# Side-chain replacements in a minibinder against an ester cyclase

The binder covers a largely nonpolar patch of an ester cyclase, formed by two loops, part of a helix and the tail that follows that helix. Two binder helices lie across this patch, and the loop between them runs alongside the target's tail.

Target sequence: MDTAETTLTRNKDIVHAFIDALFTKGDLGAVDDYLAEDFVNHNPPFGMPGDREGMRSAGAVFREALPDWHSEPYQMIAEGDLVVEHFAAAGTQRGDLLGVPAPAQDGPDRAVTLHGINIFRVRGDRIAEQWCQLDELGVLRQLGIISSKA

Starting binder sequence: SRFRTPAEREAFALAVRLITEALVAVLDDGYVLEDALRRYARVYITSPLADEIVEEAMVEAREIVAELARQR

Predicted structure:
């Protein structure tokens, strides 16, 4: 039987499974399996669209550029129908990412890390909404699009 | 506006926002690689006018940041 605590655990499991499927395993079908048809990301990162196709595109872009891309939740907190996920994701750049080609093969590898906090609203067995605050400028710095002082 | 359709105007506004955020991030102490910033700003723009949209957005974003710098 479901209790309030069992429901909170289920909601965290749904979010974890979605993130793992899309961003660690590169399964673009996860968007269809885990996101509601009317899904919206209220804070879409990197200029992506805020709908399901935007999430699919983000998954494809990062997986293609970083075949070892993986996302690890550090903490997950659930209350009501919300799940907060504090995470880090990382990989090694092997292809074009955000308009930047991968480093030359005879040079050092470029590790890319992305830290952030997501808030998801779960409706039934699907994710309906997302808010996120990600260190997008940190990624731009790692890619060399912007630089801090030397 | 030089851009006729709602989609073109939305793409222009997006590009201005992305470029402005990058320029603000380095305003006091840093720099951008402009060609890389242009490519980043257009990643999700599908318009056949994407290059023109991004070029106009670079101009607009530089003007915005210059005004912000004067106000500080």
């Amino acid at each position: 039987m479901d209790t309030a605590e069992t429901t909170l655990t289920r909601n965290k499991d749904i979010v974890h499974a979605f993130i793992d499927a899309l961003f660690t395993k590169g399964d673009l079908g996860a968007v269809d399996d885990y996101l509601a048809e009317d899904f919206v990301n209220h804070n879409p990162p990197f200029g992506m669209p805020g709908d399901r196709e935007g999430m699919r595109s983000a998954g494809a872009v990062f997986r293609e550029a970083l075949p070892d891309w993986h996302s690890e939740p550090y903490q997950m907190i659930a209350e009501g129908d919300l799940v907060v996920e504090h995470f880090a994701a990382a990989g090694t750049q092997r292809g074009d990412l955000l308009g930047v080609p991968a480093p030359a093969q005879d040079g050092p590898d470029r590790a890319v890390t992305l830290h952030g906090i997501n808030i998801f609203r779960v409706r039934g067995d699907r994710i309906a909404e997302q808010w996120c605050q990600l260190d997008e400028l940190g990624v731009l710095r790692q890619l060399g699009i912007i630089s801090s002082k030397a | 506006s030089r851009f006729r359709t709602p989609a073109e105007r939305e793409a222009f506004a997006l590009a201005v926002r992305l470029i402005t955020e990058a320029l603000v991030a380095v305003l006091d102490d840093g720099y951008v690689l402009e060609d890389a910033l242009r490519r980043y700003a257009r990643v999700y723009i599908t318009s056949p006018l994407a290059d023109e949209i991004v070029e106009e957005a670079m101009v607009e974003a530089r003007e915005i940041v210059a005004e912000l710098a004067r106000q500080r």

On the target, one loop spans Phe46 to Pro49, the other presents Leu98 and Gly99, the helix contributes Glu136, Leu137 and Leu140, and the tail includes Gly144 to Lys149. All structures and effects on binding described here come from computation, and none has been measured. Each mutant is made from the working design, meaning the best binder so far, and is compared with it.

## 1. Leu18Thr and Val26Tyr

Together, Leu18Thr and Val26Tyr are predicted to destabilize the complex severely. Both sit on the binder's first helix, where Leu18 rests against target Gly47 and Val26 against target Ile146. The mutant cannot be placed reliably, so its contacts are unknown. Threonine offers less nonpolar surface and tyrosine may crowd the target's tail, but either could be responsible. The starting design stays.

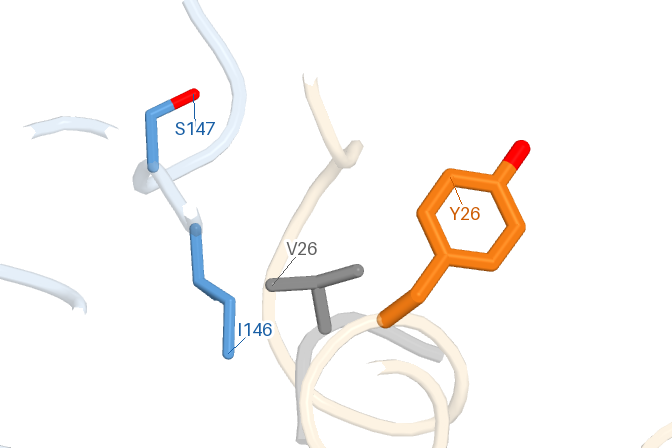
Val26Tyr near target Ile146 and Ser147, with the old side chain in gray, the new one in orange and target residues in blue. In every panel, a dashed line is a polar contact in that particular model; some don't hold up in repeat predictions, and the text doesn't count them.

## 2. Tyr31Met

Tyr31Met brings a large predicted destabilization and is dropped. In the binder's connecting loop, Tyr31 lies against target Ser147 and shares a main-chain hydrogen bond with it. With methionine, no dependable binding geometry emerges. Methionine has the same backbone groups, so the cause presumably lies in side-chain packing or in the shape of the loop.

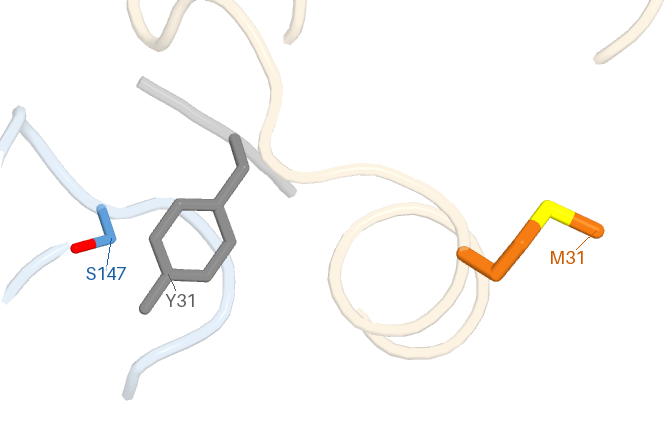
Tyr31Met beside target Ser147, with the mutant overlaid on the earlier design's pose.

## 3. Leu18Asn and Leu37Ala

With Leu18Asn and Leu37Ala, the complex is predicted to be far less stable. Binder Leu18 meets target Gly47, while Leu37, on the binder's second helix, meets target Ile145. The mutant's position on the target is uncertain. Removing nonpolar surface at two separate sites is a plausible cause, though their shares cannot be separated. Neither replacement is kept.

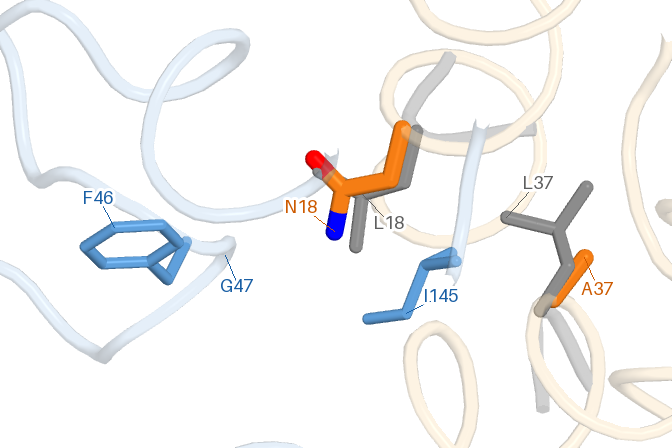
Leu18Asn and Leu37Ala with target Phe46, Gly47 and Ile145.

## 4. Tyr31Glu and Val43Ser

Pairing Tyr31Glu with Val43Ser strongly destabilizes the modelled complex, leaving the working design unchanged. Binder Glu31 keeps the main-chain bond to target Ser147 but loses the ring's packing. On the second helix, binder Val43 sits against target Leu98, whereas serine only grazes that leucine and Gly99.

Other contacts shift too. Binder Tyr44 gains a hydrogen bond to the backbone of target Phe46, but binder Leu18, Tyr40 and Tyr44 lose their packing on target Gly47, Phe46 and Pro49, respectively. This suggests a general loosening over the target's two loops.

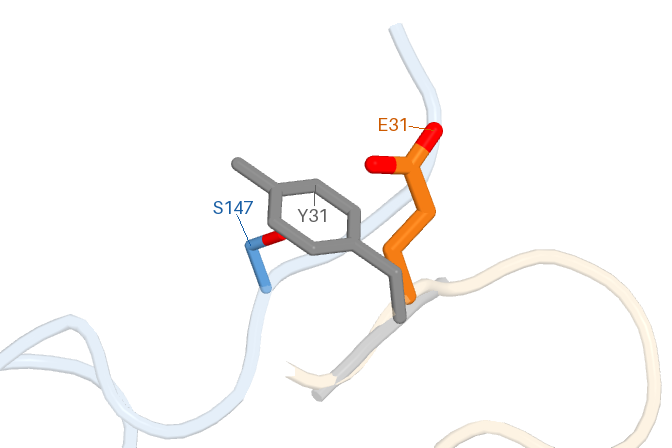
Tyr31Glu next to target Ser147.

## 5. Asp29Gly and Tyr31Glu

Asp29Gly and Tyr31Glu are together predicted to stabilize the complex, and both enter the working design. In the binder's loop, Asp29 leans on target Lys149 and forms a main-chain bond with it, while glycine merely brushes target Ser147 and Lys149. Binder Glu31 again keeps only its backbone bond, and binder Tyr44 loses contact with target Phe46.

These losses do not explain a gain, although glycine may let the loop turn with less strain. Since Glu31 is acceptable here, Val43Ser becomes the likelier source of trouble in mutant 4.

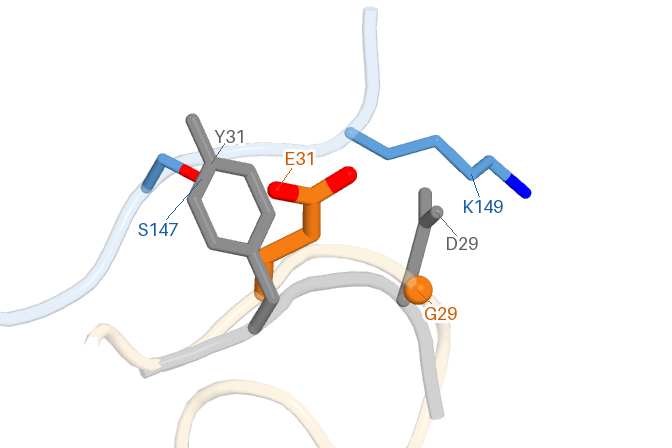
Asp29Gly and Tyr31Glu alongside target Ser147 and Lys149.

## 6. Glu21Met and Tyr44Val

Predicted stability falls sharply with Glu21Met and Tyr44Val, and the pair is discarded. Glu21, on the binder's first helix, lies near the like charge of target Glu136. Tyr44, just past the binder's second helix, covers target Gly47, Met48 and Pro49. The mutant has no trustworthy placement. Removing a repulsion would ordinarily help, so suspicion falls on valine, which is probably too short to cover that loop.

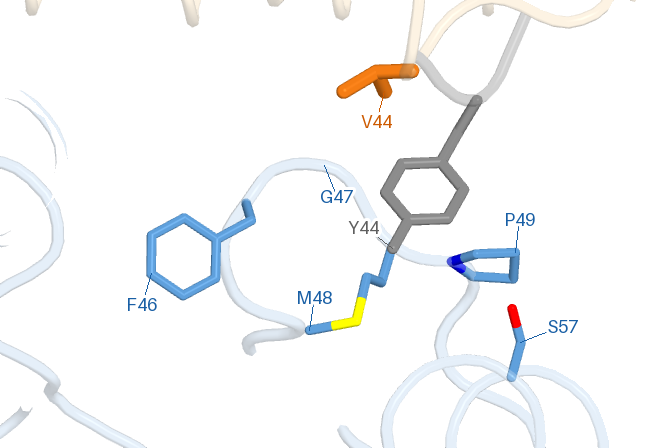
Tyr44Val superimposed on the earlier design's pose, near target Phe46 to Pro49 and Ser57.

## 7. Val32Met

On its own, Val32Met is predicted to destabilize the complex greatly. Val32 in the binder's loop nestles against target Ile146, and the methionine mutant finds no well-defined seat on the target. A compact, beta-branched side chain may both fit this spot and favor the extended backbone that pairs with the target's tail. Valine stays.

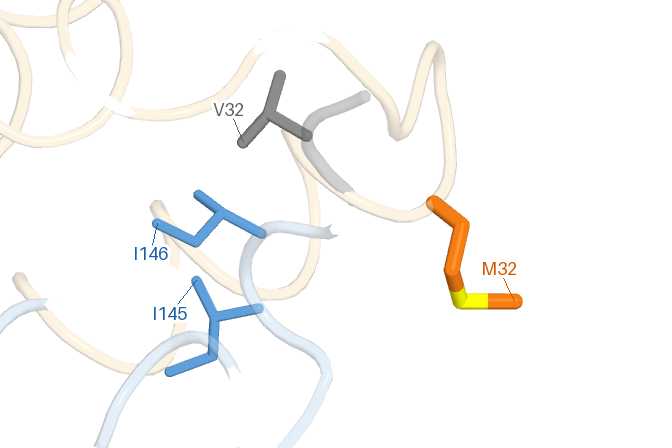
Val32Met laid over the earlier design's pose, with target Ile145 and Ile146.

## 8. Glu31Tyr and Tyr44Arg

The mutant carrying Glu31Tyr and Tyr44Arg gives a less stable predicted complex and is set aside. Binder Tyr31 retains the backbone bond to target Ser147 and adds packing on that serine and Lys149. Binder Arg44 still reaches target Gly47 and Met48 but misses Pro49. Aromatic rings stack well on proline, so that loss may matter, though undoing Glu31 could also contribute.

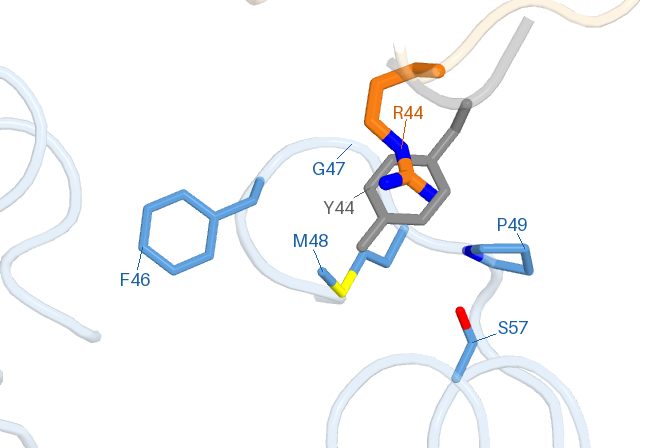
Tyr44Arg with target Phe46 to Pro49 and Ser57.

## 9. Leu14Glu and Leu33Tyr

Leu14Glu with Leu33Tyr stabilizes the modelled complex, and this mutant becomes the working design. On the binder's first helix, Glu14 touches target Gly47 as leucine did. In the binder's loop, Tyr33 preserves the main-chain bond to target Ile145 and adds contact with target Gly144. Binder Leu18 also picks up target Phe46. The extra packing may help, but neither replacement can be credited alone.

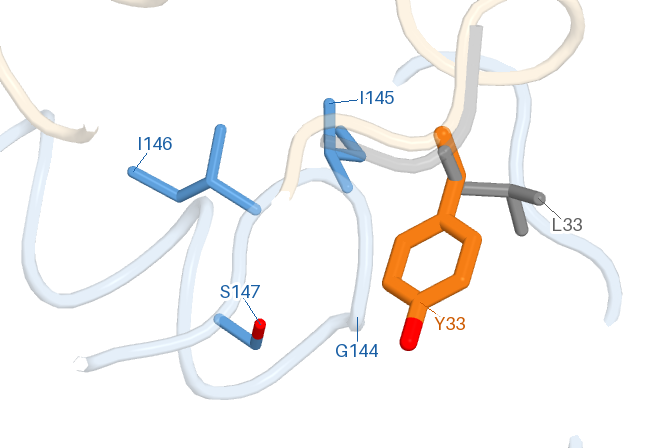
Leu33Tyr beside target Gly144 to Ser147.

## 10. Glu14Leu and Glu31Thr

Glu14Leu and Glu31Thr leave predicted stability essentially unchanged, so both glutamates stay. Binder residue 14 contacts target Gly47 either way, and binder Thr31 maintains the main-chain pairing with target Ser147 while losing a further hydrogen bond to it. Binder Glu21 is no longer close to target Glu136. Either both replacements are tolerated or their effects cancel.

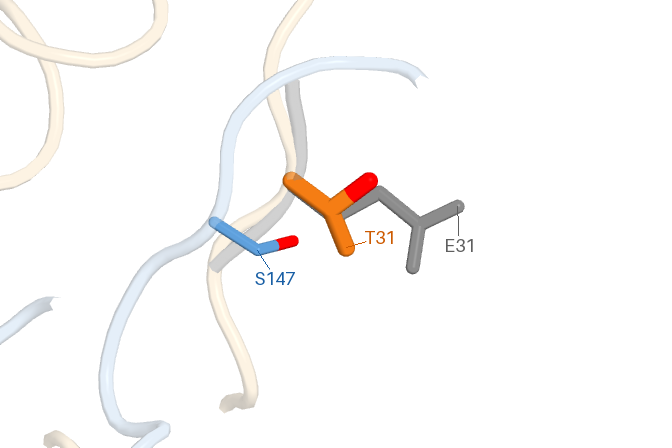
Glu31Thr next to target Ser147.

## 11. Leu18Asp and Leu37Pro

A large destabilization is predicted for Leu18Asp with Leu37Pro, and neither is carried forward. Binder Leu18 covers target Phe46 and Gly47, and binder Leu37 touches target Ile145, but the mutant's contacts cannot be assigned with confidence. Aspartate would bring charge to a nonpolar surface, and proline could distort the second helix.

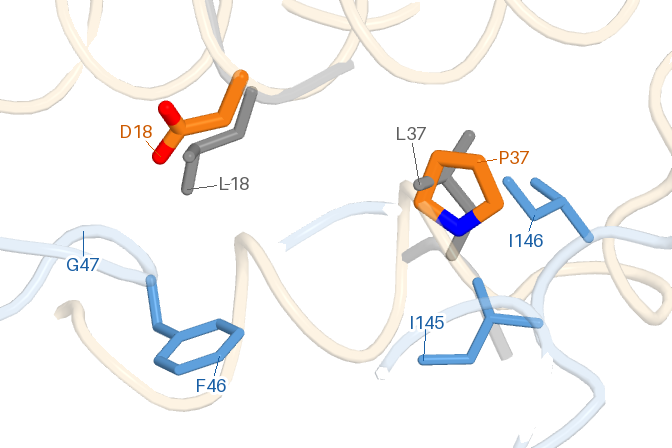
Leu18Asp and Leu37Pro overlaid on the earlier design's pose, with target Phe46, Gly47, Ile145 and Ile146.

## 12. Tyr33Asp

The single replacement Tyr33Asp is predicted to stabilize the complex and joins the working design. Aspartate gives up the ring's contact with target Gly144 and keeps the main-chain bond to target Ile145, so the ring's packing appears dispensable. The contacts do not account for the improvement. A short polar residue may simply suit this loop's conformation.

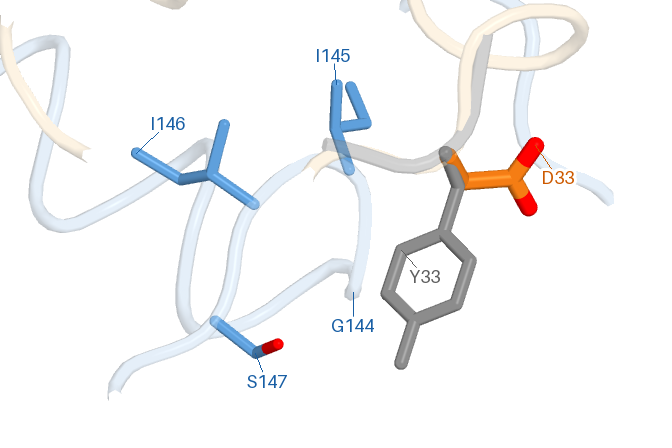
Tyr33Asp alongside target Gly144 to Ser147.

## 13. Ala22Ser and Val43Ser

Ala22Ser and Val43Ser make the computed complex much less stable and are not retained. Ala22, on the binder's first helix, lightly touches target Leu137, Leu140 and Ile146, and serine skims only the last two. Binder Ser43 again loses the firm contact with target Leu98, and binder Tyr44 again leaves target Pro49. The echo of mutant 4 implicates Val43Ser, though a hydroxyl at position 22 may also be costly among nonpolar neighbors.

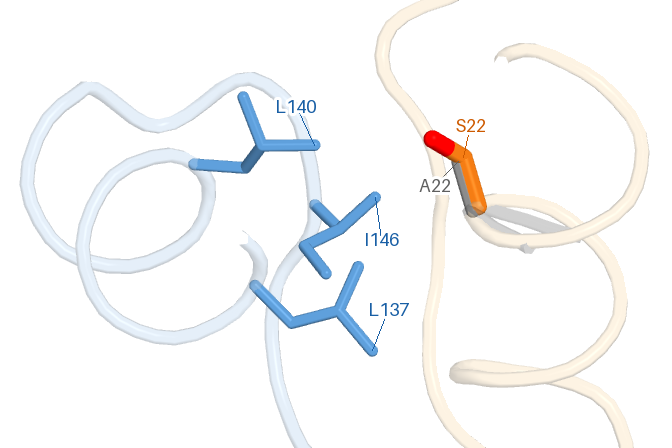
Ala22Ser facing target Leu137, Leu140 and Ile146.

## 14. Glu14Phe and Gly29Ala

Combining Glu14Phe and Gly29Ala is predicted to destabilize the complex markedly, so the working design stands. Binder Phe14 still meets target Gly47, and binder Ala29 grazes target Ser147 to Lys149, where glycine grazed only Lys149. Binder Leu18, however, loses target Phe46 and Gly47, and binder Glu21 moves away from target Glu136. The bulky ring may displace the first helix, or alanine may resist a turn that glycine allows.

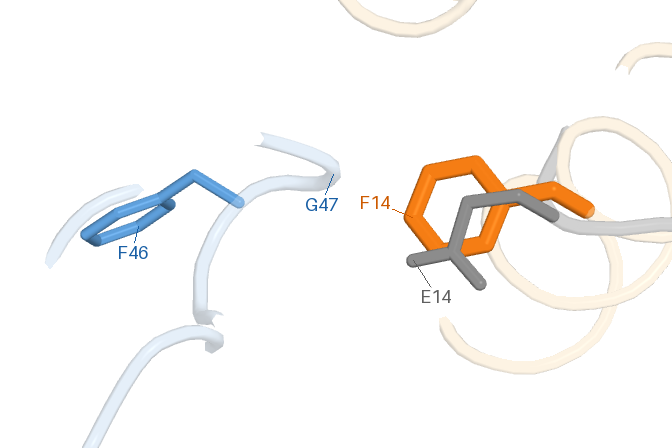
Glu14Phe near target Phe46 and Gly47.

## 15. Leu18Gln

Leu18Gln has little effect on predicted stability, and leucine is retained. Glutamine trades packing on target Phe46 and Gly47 for a hydrogen bond to the Phe46 backbone, while binder Glu21 separates from target Glu136. Position 18 can therefore accept a polar residue. The earlier threonine, asparagine and aspartate may be too short for this trade, or their partner replacements may have caused those losses.

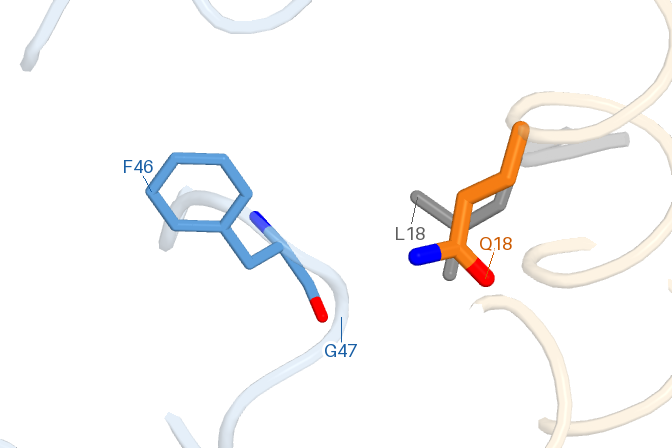
Leu18Gln with target Phe46 and Gly47.

## 16. Ala22Leu and Tyr44His

With Ala22Leu and Tyr44His, the modelled complex is greatly destabilized, and both are dropped. Binder Leu22 now presses on target Leu140 and Ile146. Binder His44 keeps target Gly47 and Met48 and bonds to the backbone of target Phe46, but loses Pro49. Meanwhile, binder Glu14, Leu18 and Glu21 draw away from target Gly47, Phe46 and Glu136, respectively. Leucine may wedge the first helix outward, and the smaller ring may cover the target's loop less well.

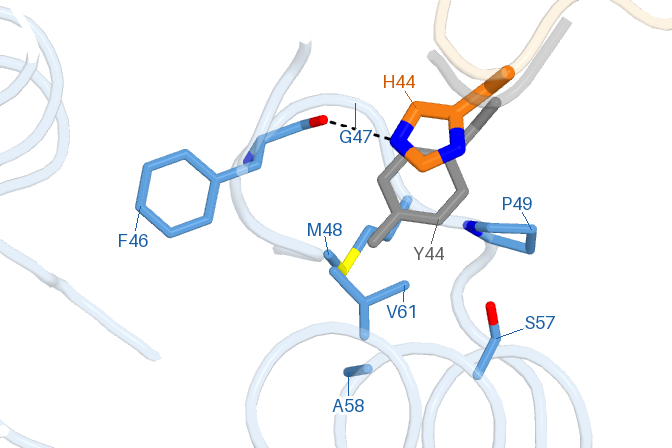
Tyr44His with target Phe46 to Pro49, Ser57, Ala58 and Val61.

## 17. Glu31Asp and Asp33Thr

Glu31Asp and Asp33Thr produce a steep drop in predicted stability and are not adopted. The original residues make main-chain bonds to target Ser147 and Ile145, and the mutant has no reliable bound arrangement. Both new residues could form those bonds in principle, so altered loop geometry is a possible explanation.

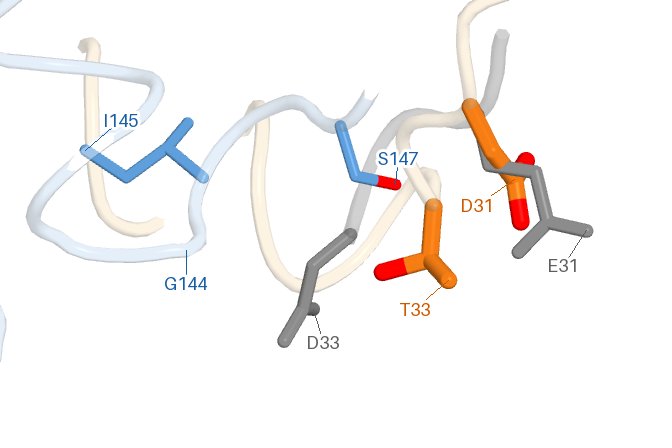
Glu31Asp and Asp33Thr superimposed on the earlier design's pose, with target Gly144, Ile145 and Ser147.

## The overall design and what the target wants

The best design is mutant 12, which carries Leu14Glu, Asp29Gly, Tyr31Glu and Leu33Asp relative to the start and is predicted to form a far more stable complex, with a confidently modelled interface.

Final binder sequence: SRFRTPAEREAFAEAVRLITEALVAVLDGGEVDEDALRRYARVYITSPLADEIVEEAMVEAREIVAELARQR

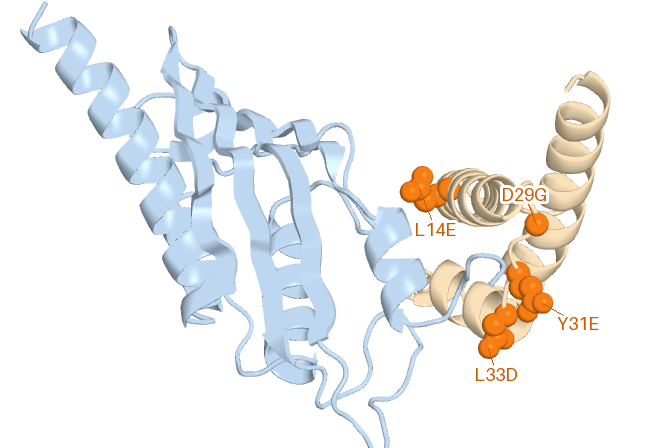
The whole final complex, with the target in pale blue, the binder in pale orange and side chains that differ from the start as orange spheres.

The predictions favor a binder loop that pairs its backbone with the target's tail, through binder positions 31 and 33 and target Ser147 and Ile145. The preferred loop has Gly29, Glu31 and Asp33, with compact Val32 against target Ile146. In that setting, aromatic packing at 31 and 33 appears unnecessary.

Around this loop, the predictions favor keeping nonpolar contacts: binder Val26 on target Ile146, Leu37 on target Ile145, Val43 on target Leu98, and Tyr44 across target Gly47 to Pro49, with a small alanine at binder position 22. These preferences are inferred from paired replacements. Binder position 18 accepts leucine or glutamine, and 14 appears to accept glutamate or leucine. Binder Tyr40 bridges target Phe46, Leu98, Leu140 and Ile145, but its contribution is untested, as are those of binder Ala25, Ala36 and Arg39.

The clearest replacements to avoid are methionine at binder positions 31 and 32. Paired mutants also argue against serine at 43, alanine or proline at 37, added bulk at 14, 22 or 26, and valine, arginine or histidine at 44. An extra contact is no guarantee of better predicted binding, especially when existing packing loosens elsewhere.